# Mutating an antibody Fv against an NlpC/P60 family protein

Target, an NlpC/P60 family protein from uncultured Megasphaera sp.: MIGEELIGTPYRRGGRDPRMGLDCYGLVVALYRLRGIRIADIAERLSGGEWQQVNSPAIYDLVLLGATHCGLYIPCGRLLHTTKETGAVLAPLTVYRPMISGYYHYMGGNND

Starting Fv, with heavy (HC) and light (LC) chains each numbered sequentially: VH: EVQLVQSGAEVKKPGSSVKVSCKASGYTFSVFLLHWVRQAPGQSLEWIGYINTEYGVSDYNQKFKNRATLTVDNPTNTAYMELSSLRSEDTAFYYCVNHNIFSHYWGQGTLVTVSS VL: DIQLTQSPSTLSASVGDRVTITCRASESLDGDIFEGLTWFQQKPGKAPKLLMYAADKLASGVPSRFSGSGSGTEFTLTISSLQPDDFATYYCQQLSLTSFSFGQGTKVEVK

All structures and binding effects here were computed rather than measured, and may be mistaken.

## Round 1: LC Ser60Asp

LC Ser60Asp left predicted binding essentially unchanged, so the starting design remained the incumbent. This CDR-L2 serine had no consistent contact, and aspartate only grazed target Ser47. HC Tyr50 gained contact with target Pro98, without evident benefit. The new charge probably sat too far out to matter.

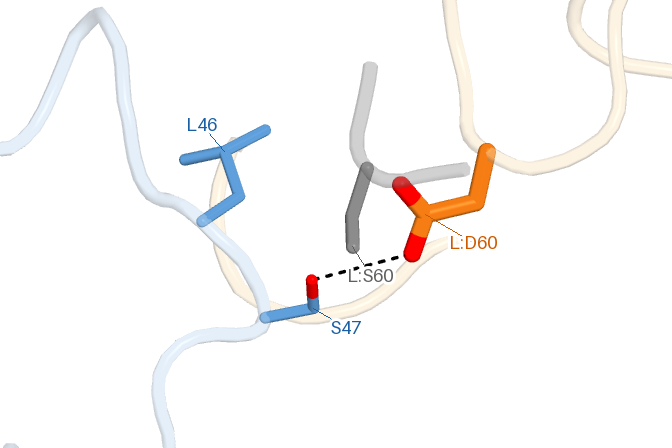
LC Ser60Asp near target Leu46 and Ser47, with the old side chain gray, the new one orange and target residues blue. Here and below, any dashes link polar atoms that lie close in one sampled model; the description keeps to bonds found in a majority of the models.

## Round 2: LC Ser96Asp

The LC Ser96Asp variant was predicted to bind more weakly and was dropped. The serine, in CDR-L3, had no lasting contact with the target, and the variant could not be placed reliably, so contacts did not explain the loss.

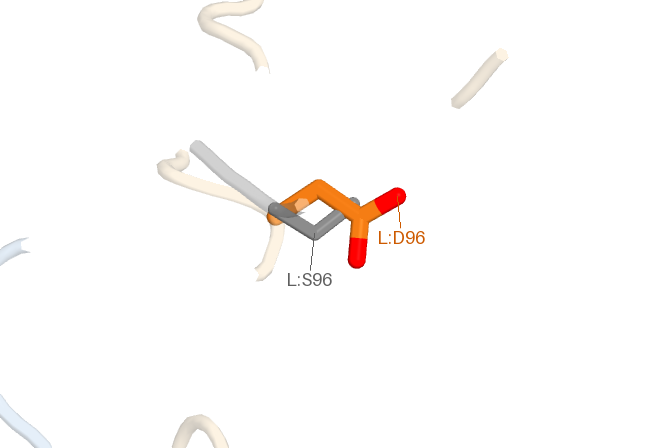
LC Ser96Asp, with no target residue near enough to draw.

## Round 3: HC Ser30Thr/LC Leu97Phe

Together, HC Ser30Thr/LC Leu97Phe gave much weaker predicted binding. Ser30 in CDR-H1 had hydrogen-bonded through its backbone to target Gln53, while Leu97 in CDR-L3 had rested against target Met99. Both replacements added bulk, but the modelled complex was uncertain and neither could be singled out.

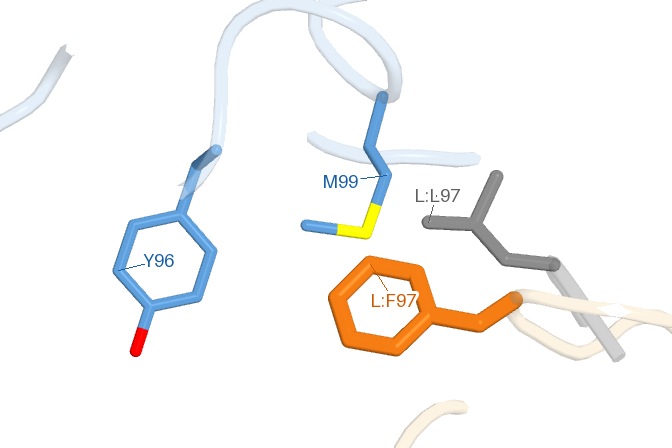
LC Leu97Phe, overlaid on the incumbent's pose, beside target Tyr96 and Met99.

## Round 4: HC Phe102Gly

With HC Phe102Gly, the Fv was predicted to bind far more weakly. This CDR-H3 ring had nestled among target Trp51, Leu62, Leu64 and Tyr104. No dependable pose emerged, but glycine would presumably leave that hydrophobic pocket empty.

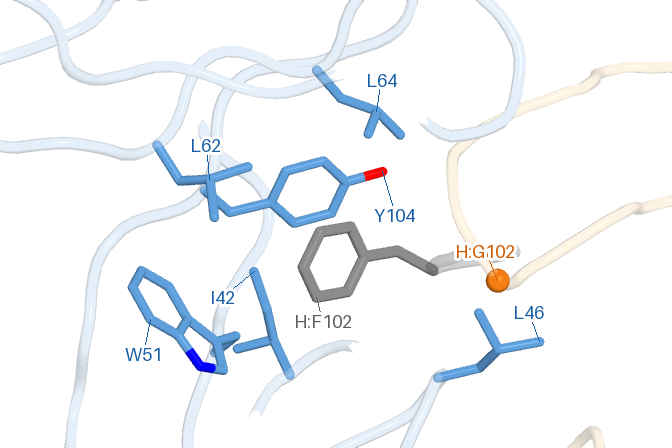
HC Phe102Gly, overlaid on the incumbent's pose, among target residues including Trp51, Leu62, Leu64 and Tyr104.

## Round 5: LC Leu95Arg

LC Leu95Arg was predicted to bind much more weakly. The CDR-L3 leucine had lain against target Ala67, a small nonpolar surface with no charge to complement arginine. Size and charge were both plausible causes, although the variant's placement was unresolved.

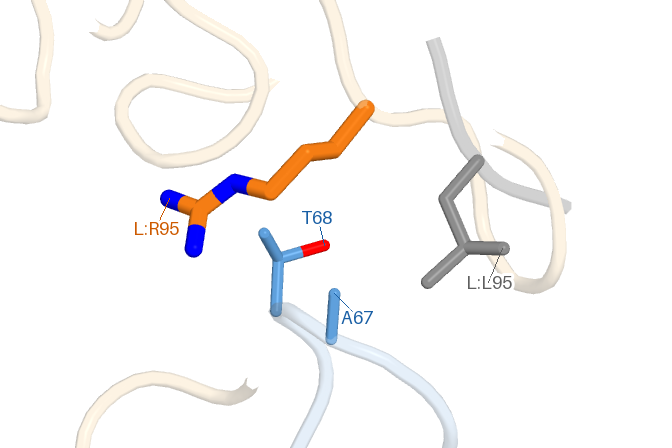
LC Leu95Arg beside target Ala67 and Thr68.

## Round 6: LC Leu95Phe

LC Leu95Phe also weakened predicted binding, though less severely, and Leu95 stayed. Again there was no trustworthy pose. Phenylalanine is hydrophobic but larger than leucine, so both substitutions together suggested limited room beside target Ala67, with charge perhaps an extra cost.

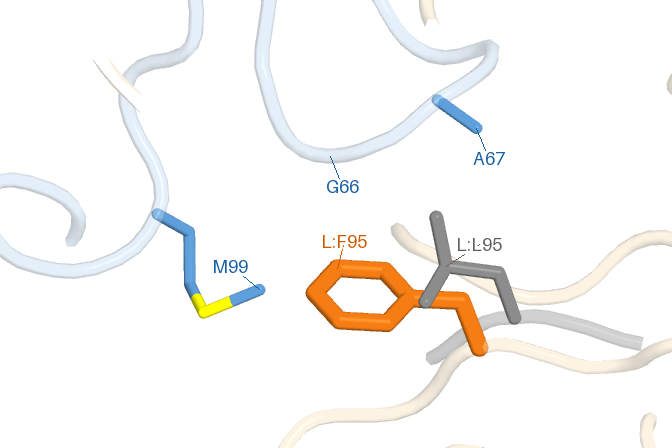
LC Leu95Phe near target Gly66, Ala67 and Met99.

## Round 7: HC Phe102Leu

The HC Phe102Leu mutant was predicted to bind far more weakly, and its docking was uncertain. Since leucine fared poorly like glycine, hydrophobicity alone seemed insufficient. The pocket by target Trp51 and Tyr104 probably needed the size and flat face of a ring.

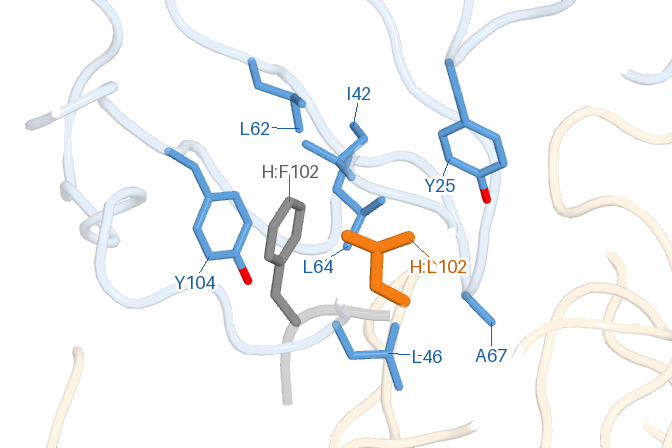
HC Phe102Leu, overlaid on the incumbent's pose, among target residues including Ile42, Leu46, Leu62, Leu64 and Tyr104.

## Round 8: HC His99Ile

HC His99Ile was predicted to bind more tightly and became the incumbent. The CDR-H3 histidine had just brushed target Ala67, and isoleucine made similarly faint contact with Gly66 and Ala67.

More changed nearby. HC Asn100 left target Ala67 to lie against Ser101 and hydrogen-bond to its backbone, while LC Leu95 gained contact with target Gly66. The compact, beta-branched side chain may have helped mainly by positioning its neighbors.

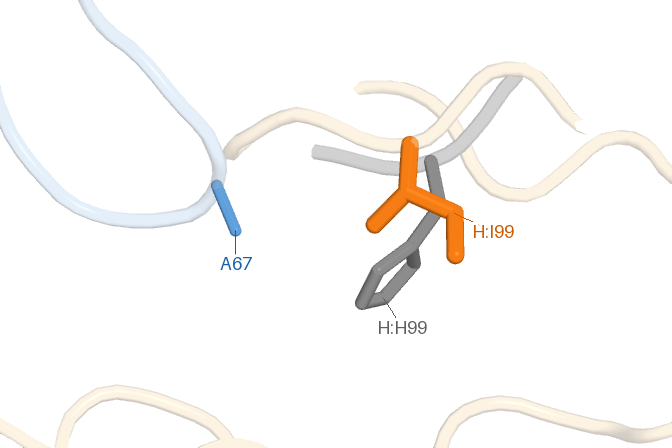
HC His99Ile beside target Ala67.

## Round 9: HC Val31Asn

Against the new incumbent, HC Val31Asn was predicted to bind much more weakly. The CDR-H1 valine had only skimmed target Ser101, and the variant lacked a reliable pose. So light a contact did not account for so large a loss.

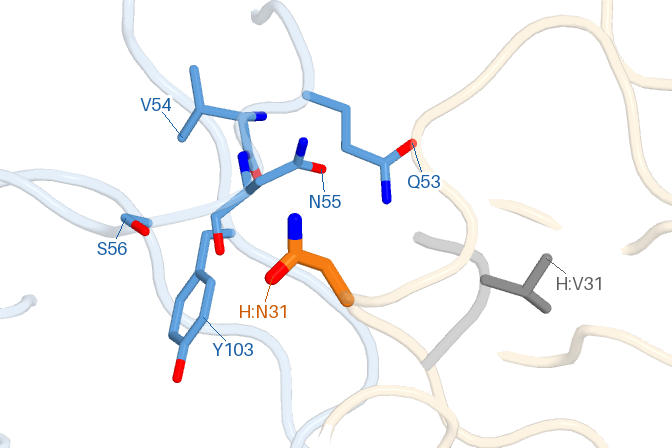
HC Val31Asn, overlaid on the incumbent's pose, near target Gln53, Asn55 and Tyr103.

## Round 10: HC Ile99Phe

Predicted binding became far weaker with HC Ile99Phe. Isoleucine's light contact with target Gly66 and Ala67 gave way to an uncertain complex. Both histidine and phenylalanine had now trailed isoleucine, suggesting that a ring fitted this position poorly.

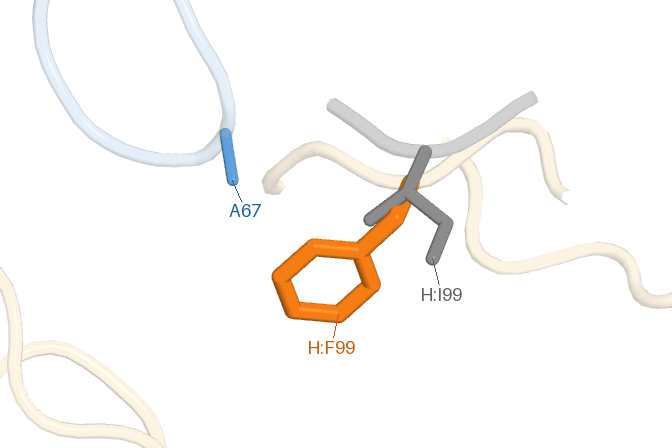
HC Ile99Phe beside target Ala67.

## Round 11: HC Ile99Lys/LC Thr38Asn

The double mutant HC Ile99Lys/LC Thr38Asn was predicted to bind much more weakly and could not be docked convincingly. Ile99 had sat by target Gly66 and Ala67, and Thr38 in CDR-L1 had grazed target Thr68. Lysine may have been unwelcome beside that uncharged loop, but its effect was inseparable from the asparagine's.

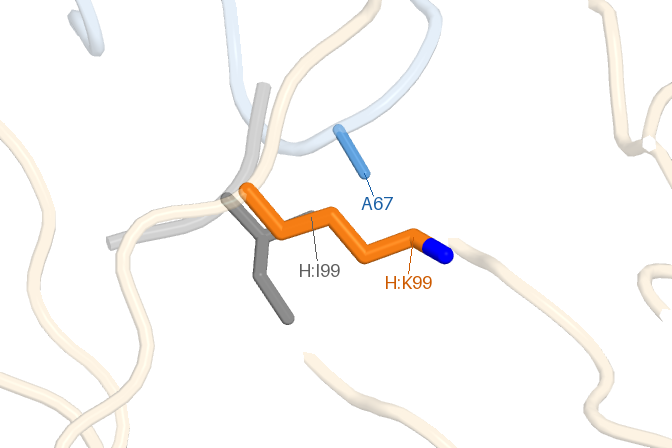
HC Ile99Lys beside target Ala67.

## Round 12: HC Asn100Gly/LC Tyr53Trp

HC Asn100Gly/LC Tyr53Trp yielded far weaker predicted binding and an unresolved pose. Asn100 had contacted target Leu64 and hydrogen-bonded to the Ser101 backbone. Framework Tyr53 had bonded to the backbone of target Ala43 while leaning on Leu46 and Thr68. Removing either the amide or the hydroxyl could have cost a hydrogen bond.

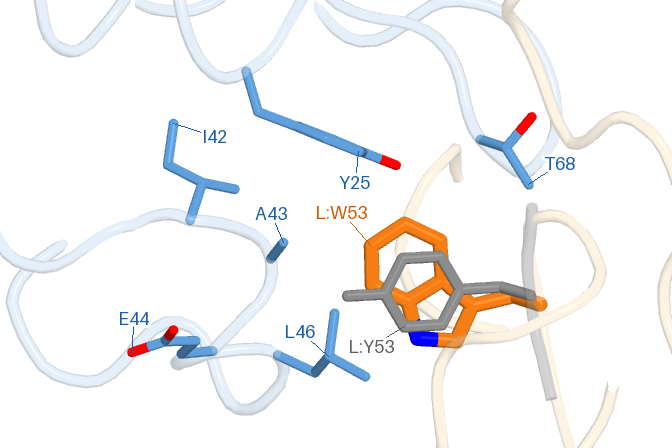
LC Tyr53Trp, overlaid on the incumbent's pose, near target residues including Ala43, Glu44, Leu46 and Thr68.

## Round 13: LC Asp30Arg/Ser60Gly

For LC Asp30Arg/Ser60Gly, the prediction was much weaker binding, with no clear placement. Asp30 in CDR-L1 had formed a salt bridge with target Lys84, whereas Ser60 had only brushed target Leu46. Charge reversal was the likelier cause, though it was not tested alone.

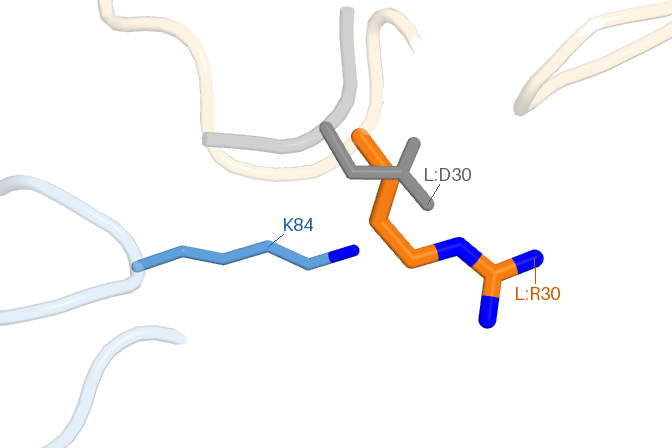
LC Asp30Arg beside target Lys84.

## Round 14: HC Ser30Thr/Ile99Leu

HC Ser30Thr/Ile99Leu was predicted to bind far more weakly, leaving the incumbent in place. Ser30 had made its backbone bond to target Gln53, and Ile99 had lightly met target Gly66 and Ala67. The variant's pose was doubtful. Ser30Thr had also appeared in round 3, but neither pairing isolated it, so leucine's own effect remained unknown.

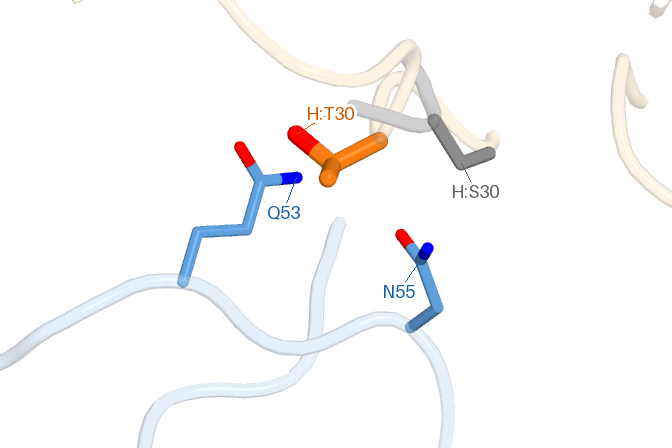
HC Ser30Thr, overlaid on the incumbent's pose, near target Gln53 and Asn55.

## Round 15: HC Phe32Ser/LC Glu35Phe

Combining HC Phe32Ser/LC Glu35Phe produced an Fv predicted to bind more tightly, and both mutations were carried forward. Phe32 in CDR-H1 had covered target Ile100 through Tyr103, whereas serine only grazed Ile100 and Ser101. The backbone bond to target Gln53 passed from HC Ser30 to HC Thr28 and Val31. Val31 also reached target Tyr103, while HC Tyr55 lost its hydrogen bond to that residue and its contact with Ile100.

Glu35 in CDR-L1 had hydrogen-bonded to target Tyr11 but sat near the like charge of target Asp23. Phenylalanine lay against target Arg13 instead. Relieved repulsion or a resettled CDR-H1 could have explained the gain, and neither mutation could be credited alone.

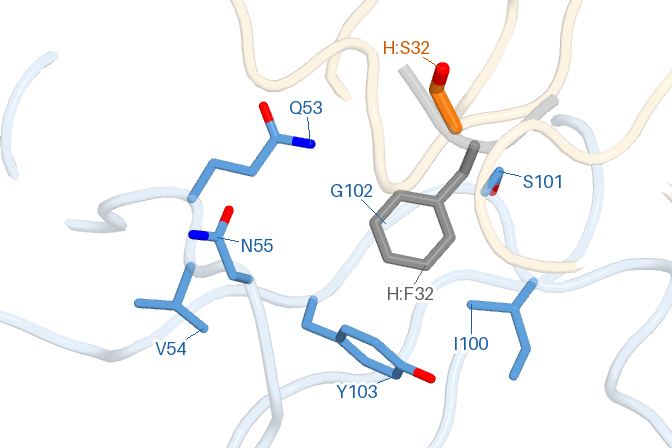
HC Phe32Ser near target Gln53, Asn55 and Ile100 through Tyr103.

## Round 16: HC Val57Tyr

HC Val57Tyr was predicted to bind more tightly and replaced the incumbent. In CDR-H2, both valine and tyrosine contacted target Pro98, but an aromatic face may have suited the proline ring better. Elsewhere, HC Phe102 gained contact with target Ser47, LC Asp32 with target His69, and LC Phe34 with target Arg13, so the benefit may not have been purely local.

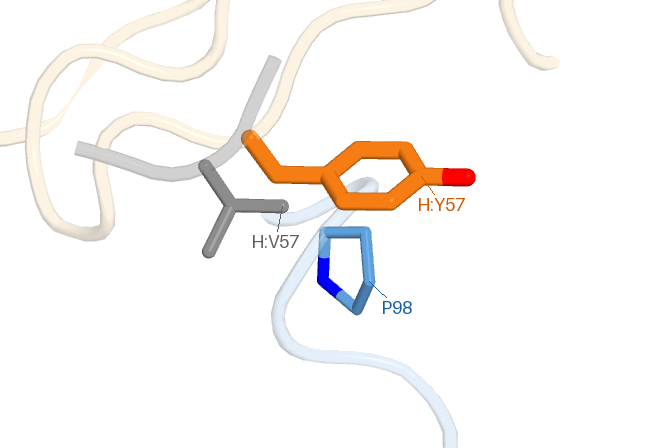
HC Val57Tyr beside target Pro98.

## The resulting design

The best design carried HC Phe32Ser/Val57Tyr/His99Ile and LC Glu35Phe. It was predicted to bind far more tightly than the start, with a confidently modelled interface.

Final sequence: VH: EVQLVQSGAEVKKPGSSVKVSCKASGYTFSVSLLHWVRQAPGQSLEWIGYINTEYGYSDYNQKFKNRATLTVDNPTNTAYMELSSLRSEDTAFYYCVNINIFSHYWGQGTLVTVSS VL: DIQLTQSPSTLSASVGDRVTITCRASESLDGDIFFGLTWFQQKPGKAPKLLMYAADKLASGVPSRFSGSGSGTEFTLTISSLQPDDFATYYCQQLSLTSFSFGQGTKVEVK

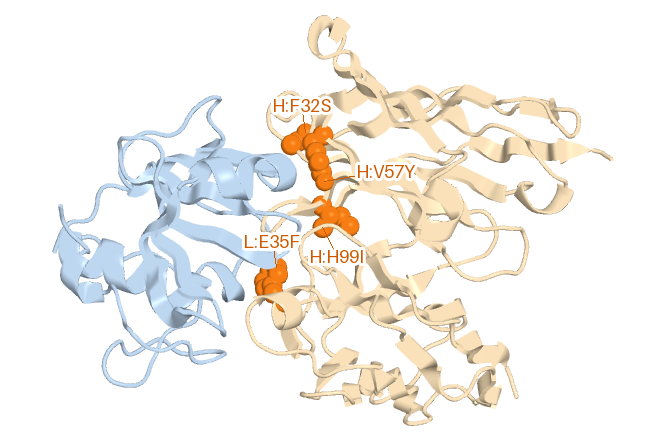
The whole final complex, with the target pale blue, the binder pale orange and mutated side chains as orange spheres.

## What this target wants

The predictions favored a hydrophobic CDR-H3 anchor. HC Phe102 filled the pocket around target Trp51, Leu62, Leu64 and Tyr104, while the unmutated HC Ile101 lay against target Tyr25, Leu64, Thr68 and Cys70. Isoleucine at HC 99 and leucine at LC 95 suited target Ala67, as did tyrosine at HC 57 for target Pro98. Serine at HC 32 and phenylalanine at LC 35 were favored as a pair, the ring ending up against target Tyr25, Ala43 and Thr68.

Polar contacts completed the modelled interface. HC Tyr50, Asn52 and Asn100 and LC Tyr53 hydrogen-bonded to the target backbone, and CDR-H1 backbone held target Gln53. LC Asp30 and Lys57 formed salt bridges with target Lys84 and Glu44, respectively.

The predictions argued against shrinking HC Phe102, enlarging LC Leu95, or placing a ring at HC 99, asparagine at HC 31 or aspartate at LC 96. Reversing the charge at LC 30 and removing those side-chain hydrogen bonds also looked risky, though the evidence came only from double mutants.